User: An exposed phenylalanine sits in a loop of thioredoxin domain-containing protein 17 from Endopterygota, beside a strand and helices rich in charged residues. That site is the target for an 87-residue minibinder.

Target sequence: MVIQHNVKGYEAFTKLVEELESNADGQPIHVLFSGGKDETGASWCPYCVKAEPVVHDALPKAPEKSHFIHVDVGERAYWKDLNCPFRKDPNTHLIFLPTLLRWKSPQRLDGERVSNKDLVEMIFEDED

Starting binder: GNLNKSIYKVEEEEDYTIYRVSEEVANKEFMQALKKRGIWFRLGQFRGEVYIIVGDDSELFEKVAKKYFGVEVKEDFYKVYEEMLKQ

This is the structural model for those sequences.
């Protein structure tokens, strides 16, 4: 069973992922980065809205005792700023939302590709 | 068949290469083959086209693509990376 986390903002994300790396027994960490939601639950990021149920439904494919972090990156204006730390940090280096990745792995899915069930499962599954 | 299988190299830089690919190329089996080989990639979509951005593994990427689909990579160069960053 995958262990799920929800965080908002860059600082909360980096604190959580550092704690998990310190304590995680080498368990994988998968991360979905999404745009923020307003008080009605509506996101400014339509591809994120489309992808979120696909990613959630694929969570059973993640390794046992692995971690999944859903990150709300914040407001659209914050995301669009060239100095957004999610864009500048070499470990996240985001160019699209949503982004699905295994933390510190060289592969990721960006944007509309995160709504493809088979590709999402590929990201969650271990290599042989 | 390879009727709708296409791979175009569209932007090439020192540390990455961008390929525009047909939907049939960006399937689970092929992407797993890239992942298994440790190839750095981003798979995304931009302005209706599917893109694979590959790190410094472009030669290996092209070998795997030829093995899987029997197609040669064609060239169709244009700048797209900066436009992607504006999203």
């Amino acid at each position: 069973m995958v262990i799920q986390h929800n965080v908002k903002g860059y600082e909360a994300f980096t604190k959580l992922v550092e704690e998990l790396e310190s304590n995680a027994d080498g368990q994988p960490i998968h991360v979905l980065f999404s745009g923020g939601k307003d008080e009605t639950g509506a996101s400014w990021c339509p591809y994120c809205v489309k992808a979120e149920p696909v990613v959630h439904d694929a969570l059973p494919k993640a390794p046992e005792k692995s971690h999944f972090i859903h990150v709300d990156v914040g407001e659209r204006a914050y995301w669009k700023d060239l100095n957004c730390p999610f864009r500048k940090d070499p470990n996240t280096h985001l160019i699209f939302l949503p982004t699905l990745l295994r933390w510190k792995s060289p592969q990721r899915l960006d944007g509309e590709r995160v709504s493809n069930k088979d590709l999402v499962e590929m990201i969650f599954e271990d290599e042989d | 068949g390879n009727l709708n299988k296409s791979i175009y190299k569209v932007e090439e830089e020192e540390d990455y290469t961008i390929y525009r690919v047909s939907e049939e190329v960006a399937n689970k089996e092929f992407m797993q083959a890239l992942k298994k080989r440790g190839i750095w990639f981003r798979l995304g979509q931009f302005r209706g086209e599917v893109y694979i951005i590959v790190g410094d593994d472009s030669e290996l990427f092209e070998k795997v693509a030829k093995k899987y689909f029997g197609v040669e990579v064609k060239e169709d160069f244009y700048k797209v990376y900066e436009e992607m960053l504006k999203q």

How do they fit together?

Model: All structures and outcomes here are predictions, with no affinity measurements behind them. The binder's third strand pairs with target P106, R108 and D110, its first helix lies against target M122, and its tail reaches that phenylalanine, F96. Each round is compared with the reference, the best design so far.

User: In which direction does I52->A push predicted binding?

Model: Sharply downward. Binder I52, in the fourth strand, has no lasting target contact, yet the alanine variant cannot be docked reliably. Isoleucine probably fills the binder's core, supporting the face that meets the target.

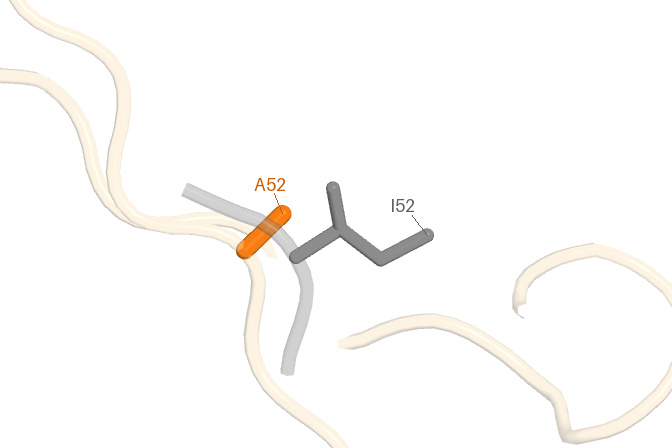
The I52->A site has no target residue near enough to draw; close-ups show old side chains in gray, new ones in orange and target residues in blue. These views use one predicted model apiece and draw its polar contacts as dashes; the text goes by what most predictions agree on, which may be fewer bonds.

User: Does M84->A improve complementarity at the interface?

Model: No, predicted binding worsens greatly. Alanine, in the binder's third helix, still touches target F96, as methionine does. Farther away, binder K28 loses its salt bridge to target E121, and binder K35 its hydrogen bond to the target I123 backbone. The shorter side chain may change how the binder settles.

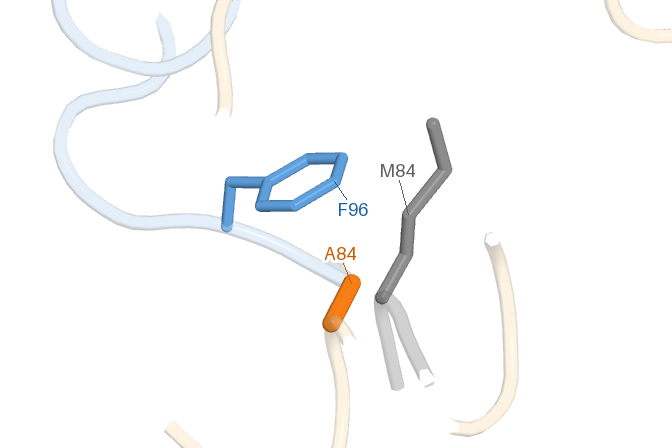
M84->A beside target F96.

User: Any binding penalty from E12->Q/V50->I?

Model: None predicted, and no real bonus either, so the reference stays. Binder position 12, in the first strand, is off the interface with either residue. In the fourth strand, I50 rests against target R113 just as valine does, suggesting room for an extra methyl group but little reward.

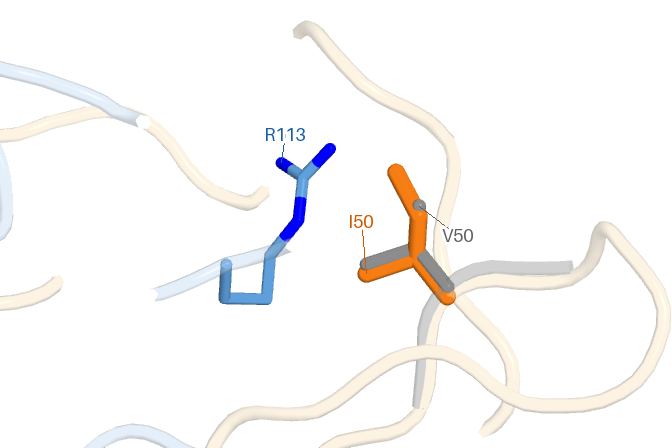
V50->I beside target R113.

User: Does binding survive R42->L/M84->E intact?

Model: No, it is predicted to weaken severely, with no dependable complex. Binder R42, in the third strand, hydrogen-bonds to target H93 and lies against I95 and R108. Leucine cannot make those side-chain bonds, while E84 brings charge to a position touching target F96. Either mutation could be responsible.

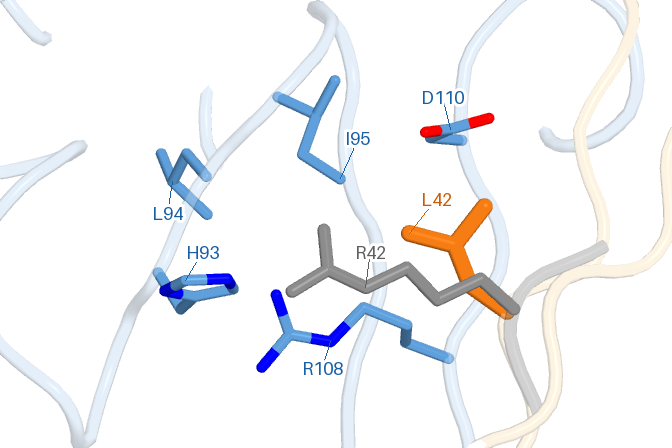
R42->L with target H93, L94, I95, R108 and D110.

User: Does R42->H alone weaken the interaction?

Model: Yes, the modelled interaction weakens. Histidine keeps contact with target I95 and R108 and hydrogen-bonds to D110, but gives up the bonds to H93. The binder's end also loses contacts with target I95 and K80. Arginine's reach seems worth having, despite the like charge of target R108 nearby.

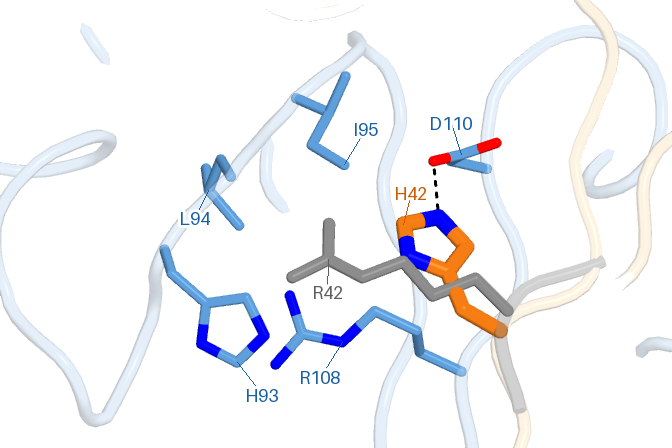
R42->H with target H93, L94, I95, R108 and D110.

User: Which way does F46->L/V80->I move binding?

Model: Upward in the prediction, making this the new reference. Binder F46, in the third strand, touches target F96, whereas L46 has no steady contact in this model. Loop position 80 has none before or after. The contacts don't explain the gain, and neither mutation can be credited separately.

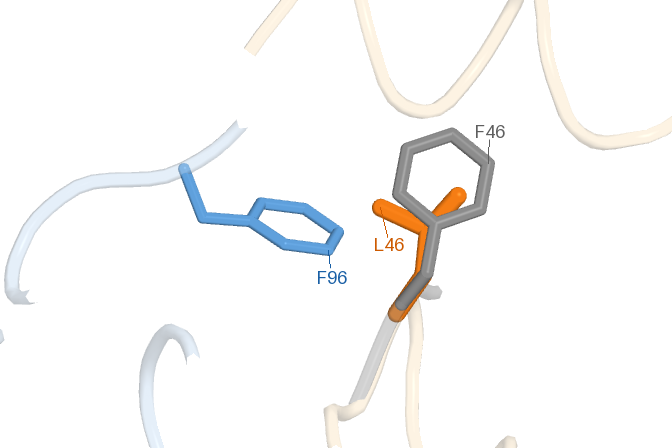
F46->L near target F96.

User: Does K36->E/L85->T make for a better fit with the target?

Model: No, computed binding is much worse. Binder K36, in the first helix, touches target E127; glutamate loses that contact, perhaps through repulsion. Binder L85, in the third helix, lies against target I95 and bonds through its backbone to R87, while threonine only grazes target W44 and P46. The whole binder shifts, gaining some contacts but losing salt bridges to target R113 and E121.

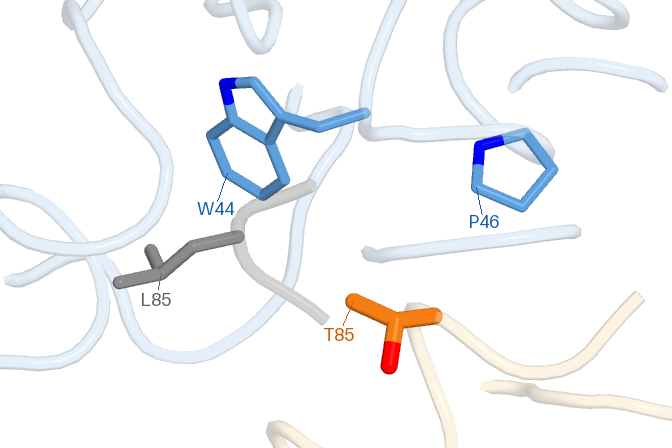
L85->T near target W44 and P46, with the old binder superimposed on the new pose.

User: Is there a binding penalty for E23->R?

Model: Yes, a heavy predicted penalty. Binder E23, in a loop, forms a salt bridge with target R113. The mutation leaves no trustworthy pose, plausibly because it turns attraction into repulsion.

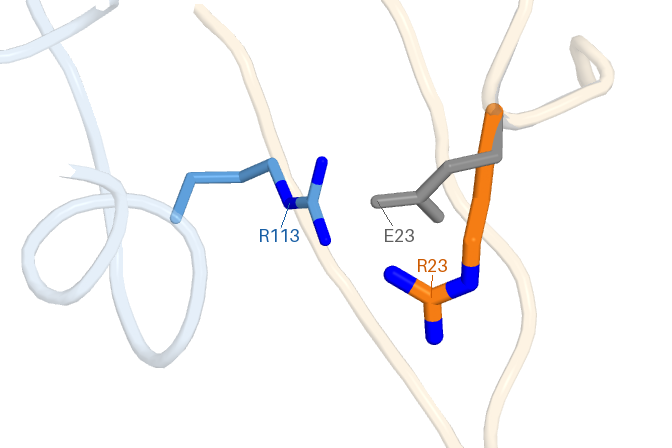
E23->R near target R113, with the variant overlaid on the earlier pose.

User: Does binding come through K28->E/R42->I intact?

Model: No, predicted binding falls steeply, and the binder's placement becomes uncertain. Binder K28, in the first helix, forms salt bridges with target E121 and E125 and touches D118 and M122. Glutamate would bring negative charge to this acidic patch, while I42 cannot reproduce arginine's bonds to target H93. Both may contribute.

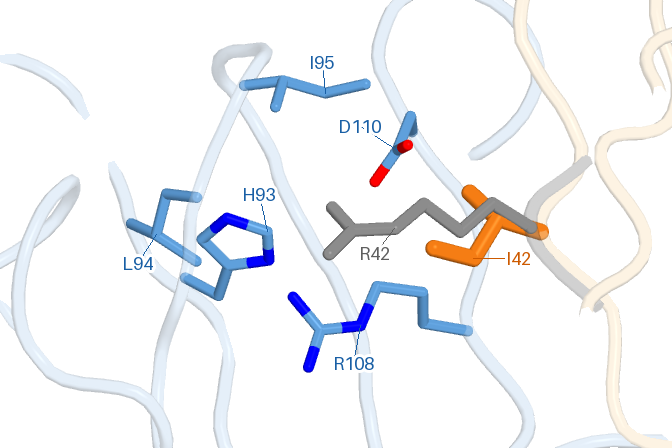
R42->I with target H93, L94, I95, R108 and D110, the variant overlaid on the earlier pose.

User: Does K67->E weaken the interaction between binder and target?

Model: No, the predicted interaction tightens, and the reference now includes E67. Neither residue at this position in the binder's second helix stays in contact with the target. A better charge balance within the binder is possible, but the contacts offer no explanation.

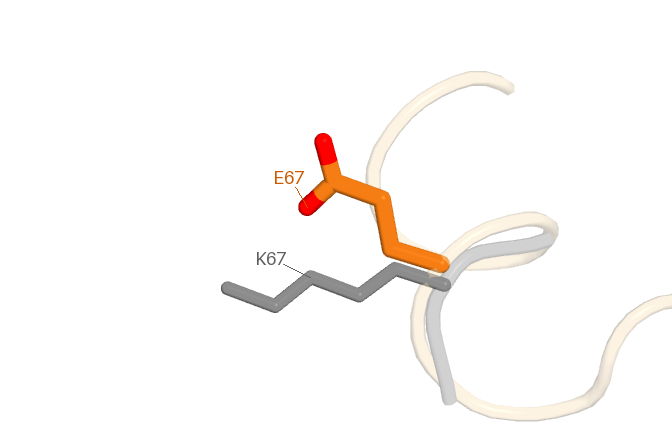
The K67->E site, with no target residue close enough to show.

User: In which direction does F41->Y/L43->E push binding?

Model: Far downward in the model, which finds no convincing pose. Binder F41 and L43 pair their backbones with the target strand, and L43's side chain nestles against target L109, R113 and L119. Glutamate would probably bury a charge beside those leucines, and tyrosine adds a hydroxyl near target Q107. Their separate effects are unknown.

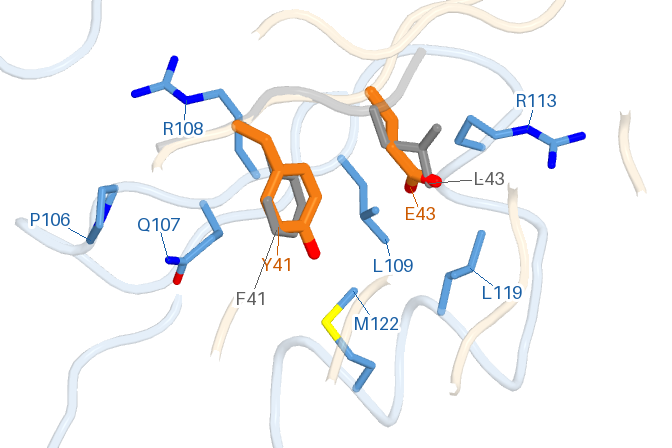
F41->Y/L43->E overlaid on the earlier pose, with target P106, Q107, R108, L109, R113, L119 and M122.

User: Does E23->D/Q32->E improve complementarity?

Model: No, expected binding worsens considerably. Binder D23 keeps the salt bridge to target R113. In the first helix, binder Q32 touches target M122 and hydrogen-bonds to E125; E32 loses both and sets like charges together. Binder K35 also loses its bond to target I123. Repulsion is a reasonable suspect, though the shorter D23 may matter too.

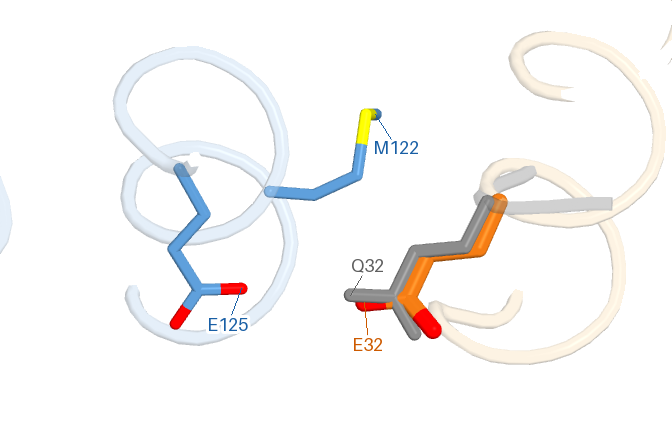
Q32->E with target M122 and E125.

User: Does W40->I/Q45->E carry a binding penalty?

Model: Yes, a large one is predicted, with no reliable docking. Binder W40, in a loop, rests on target P106, and isoleucine changes that shape. Binder Q45, in the third strand, hydrogen-bonds to target E112 and R113. Its amide can both donate and accept, whereas glutamate loses the donor and may repel E112. The blame cannot be divided.

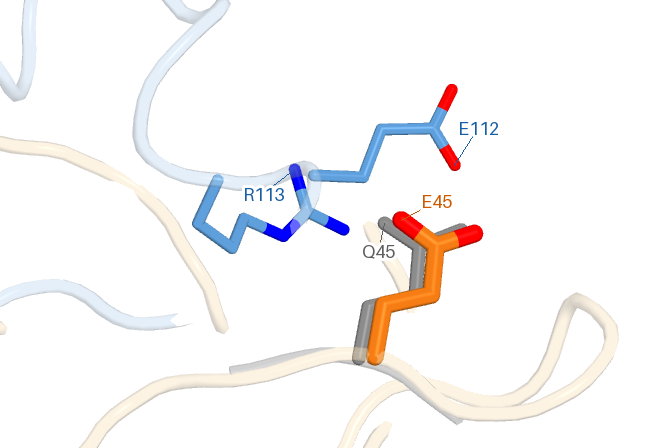
Q45->E with target E112 and R113.

User: Does binding survive G44->R/I53->V?

Model: No, it weakens drastically in the prediction, leaving the pose unresolved. Binder G44, in the third strand, just brushes target D110 and R113, so arginine may be too bulky or be repelled by R113. Binder I53, in the fourth strand, lightly touches target I95, and valine could loosen the packing there.

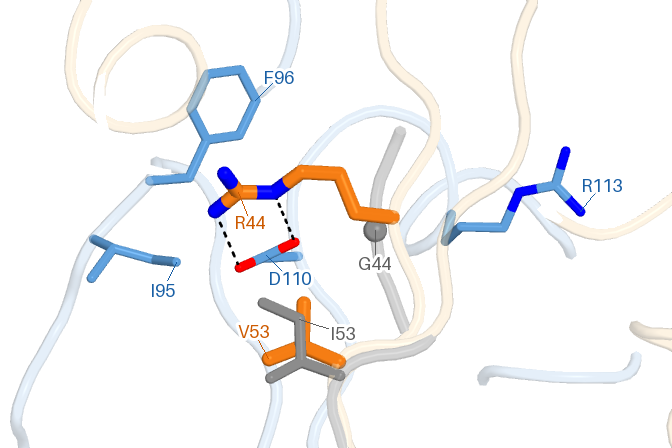
G44->R/I53->V with target I95, F96, D110 and R113.

User: Does W40->A/D56->K loosen the interaction?

Model: No, the computed interaction tightens, and both mutations join the reference. Alanine still touches target P106, so that contact does not require tryptophan's rings. Binder loop position 56 stays off the interface, while binder Q87 gains contact with target L97. This round alone cannot say which mutation helps.

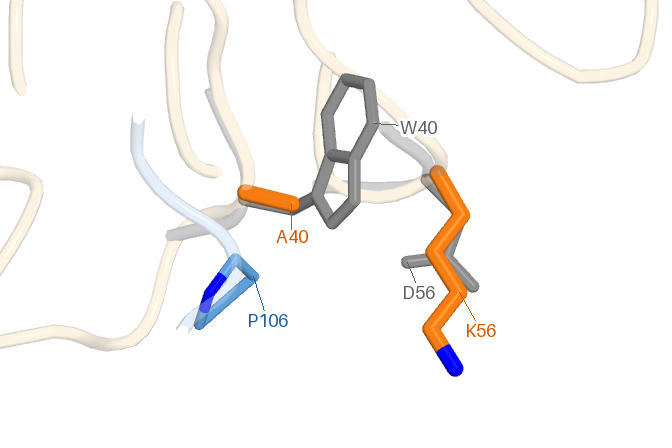
W40->A beside target P106.

User: Where does F41->Q send binding?

Model: Steeply downward, by prediction. Besides pairing with the backbone of target P106 and R108, binder F41 lies against Q107 and M122. Glutamine could in principle make the same backbone bonds, yet no credible complex emerges. The hydrophobic ring probably holds the strand in place.

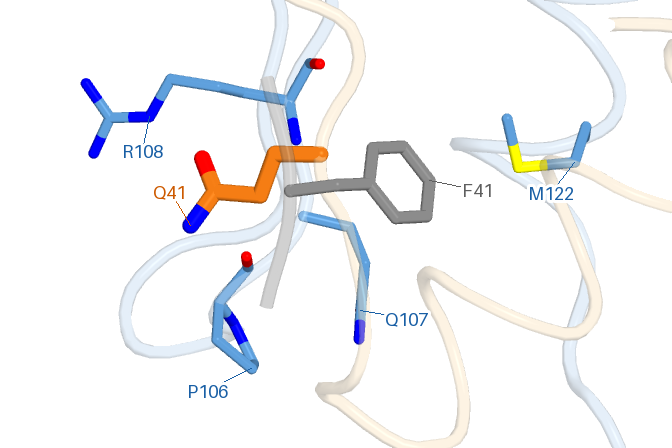
F41->Q overlaid on the earlier pose, with target P106, Q107, R108 and M122.

User: Does R42->I/V50->W improve the match between the surfaces?

Model: No, modelled binding is far worse, with no well-defined pose. Isoleucine again removes the side chain that bonds to target H93, and tryptophan may crowd target R113 where binder V50 fits. Both are plausible causes.

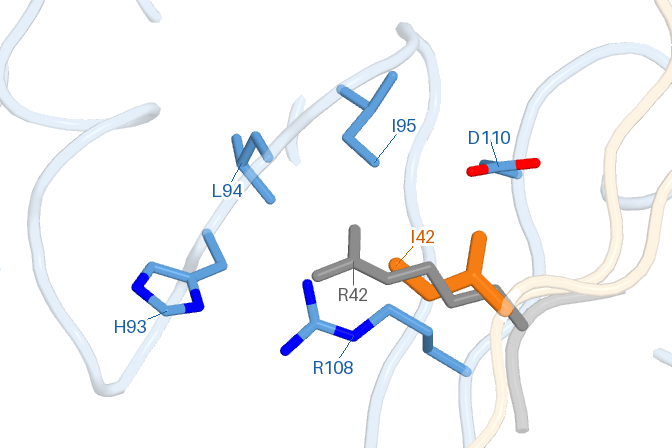
R42->I with target H93, L94, I95, R108 and D110.

User: Any binding penalty from A40->W, with K56 kept?

Model: Yes, a predicted penalty. Either residue touches target P106. With tryptophan, binder M84 gains contact with target F96 but binder L46, which touches it in the current reference, loses it. Binder Q87 also loses hydrogen bonds to target W79 and L97. This isolates position 40 and favors alanine, perhaps because it lets the binder seat better.

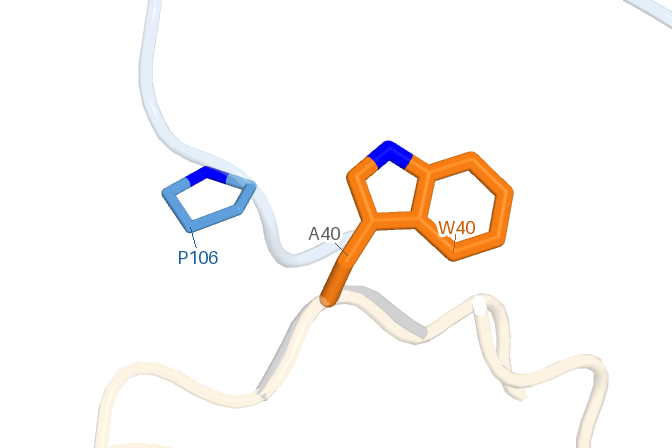
A40->W beside target P106.

User: Which design comes out best overall?

Model: The one carrying W40->A/F46->L/D56->K/K67->E/V80->I. Its predicted binding is far better than the starting design's, and its interface is modelled with confidence.

Final binder: GNLNKSIYKVEEEEDYTIYRVSEEVANKEFMQALKKRGIAFRLGQLRGEVYIIVGKDSELFEKVAKEYFGVEVKEDFYKIYEEMLKQ

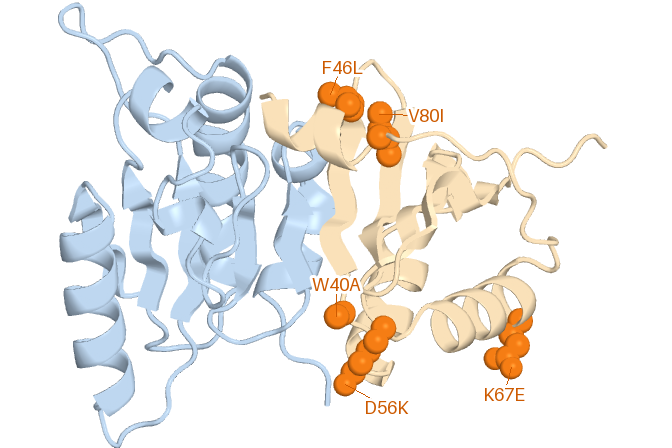
The whole final complex, with the target pale blue, the binder pale orange and side chains that differ from the start as orange spheres.

User: What does this target want from a binder?

Model: The predictions favor a strand paired with target P106, R108 and D110, with hydrophobic side chains at binder 41 and 43 covering target M122, L109 and L119. They favor arginine at binder 42 to reach target H93, and alanine over tryptophan at binder 40.

Around that strand, they favor matched polarity: an acid at binder 23 for target R113, lysine at 28 for target E121 and E125, and neutral amides at 32 and 45. The evidence for 28, 32, 43 and 45 is less direct, since it comes from paired mutations. At the far end, binder L46, L85 and Q87 cover target I95, F96 and L97.

They argue against like charges facing each other, polar replacements at binder 41 or 43, and probably bulk at 44 or 50. They also disfavor trimming binder I52 or M84 to alanine: a residue with little or no target contact may still support the interface.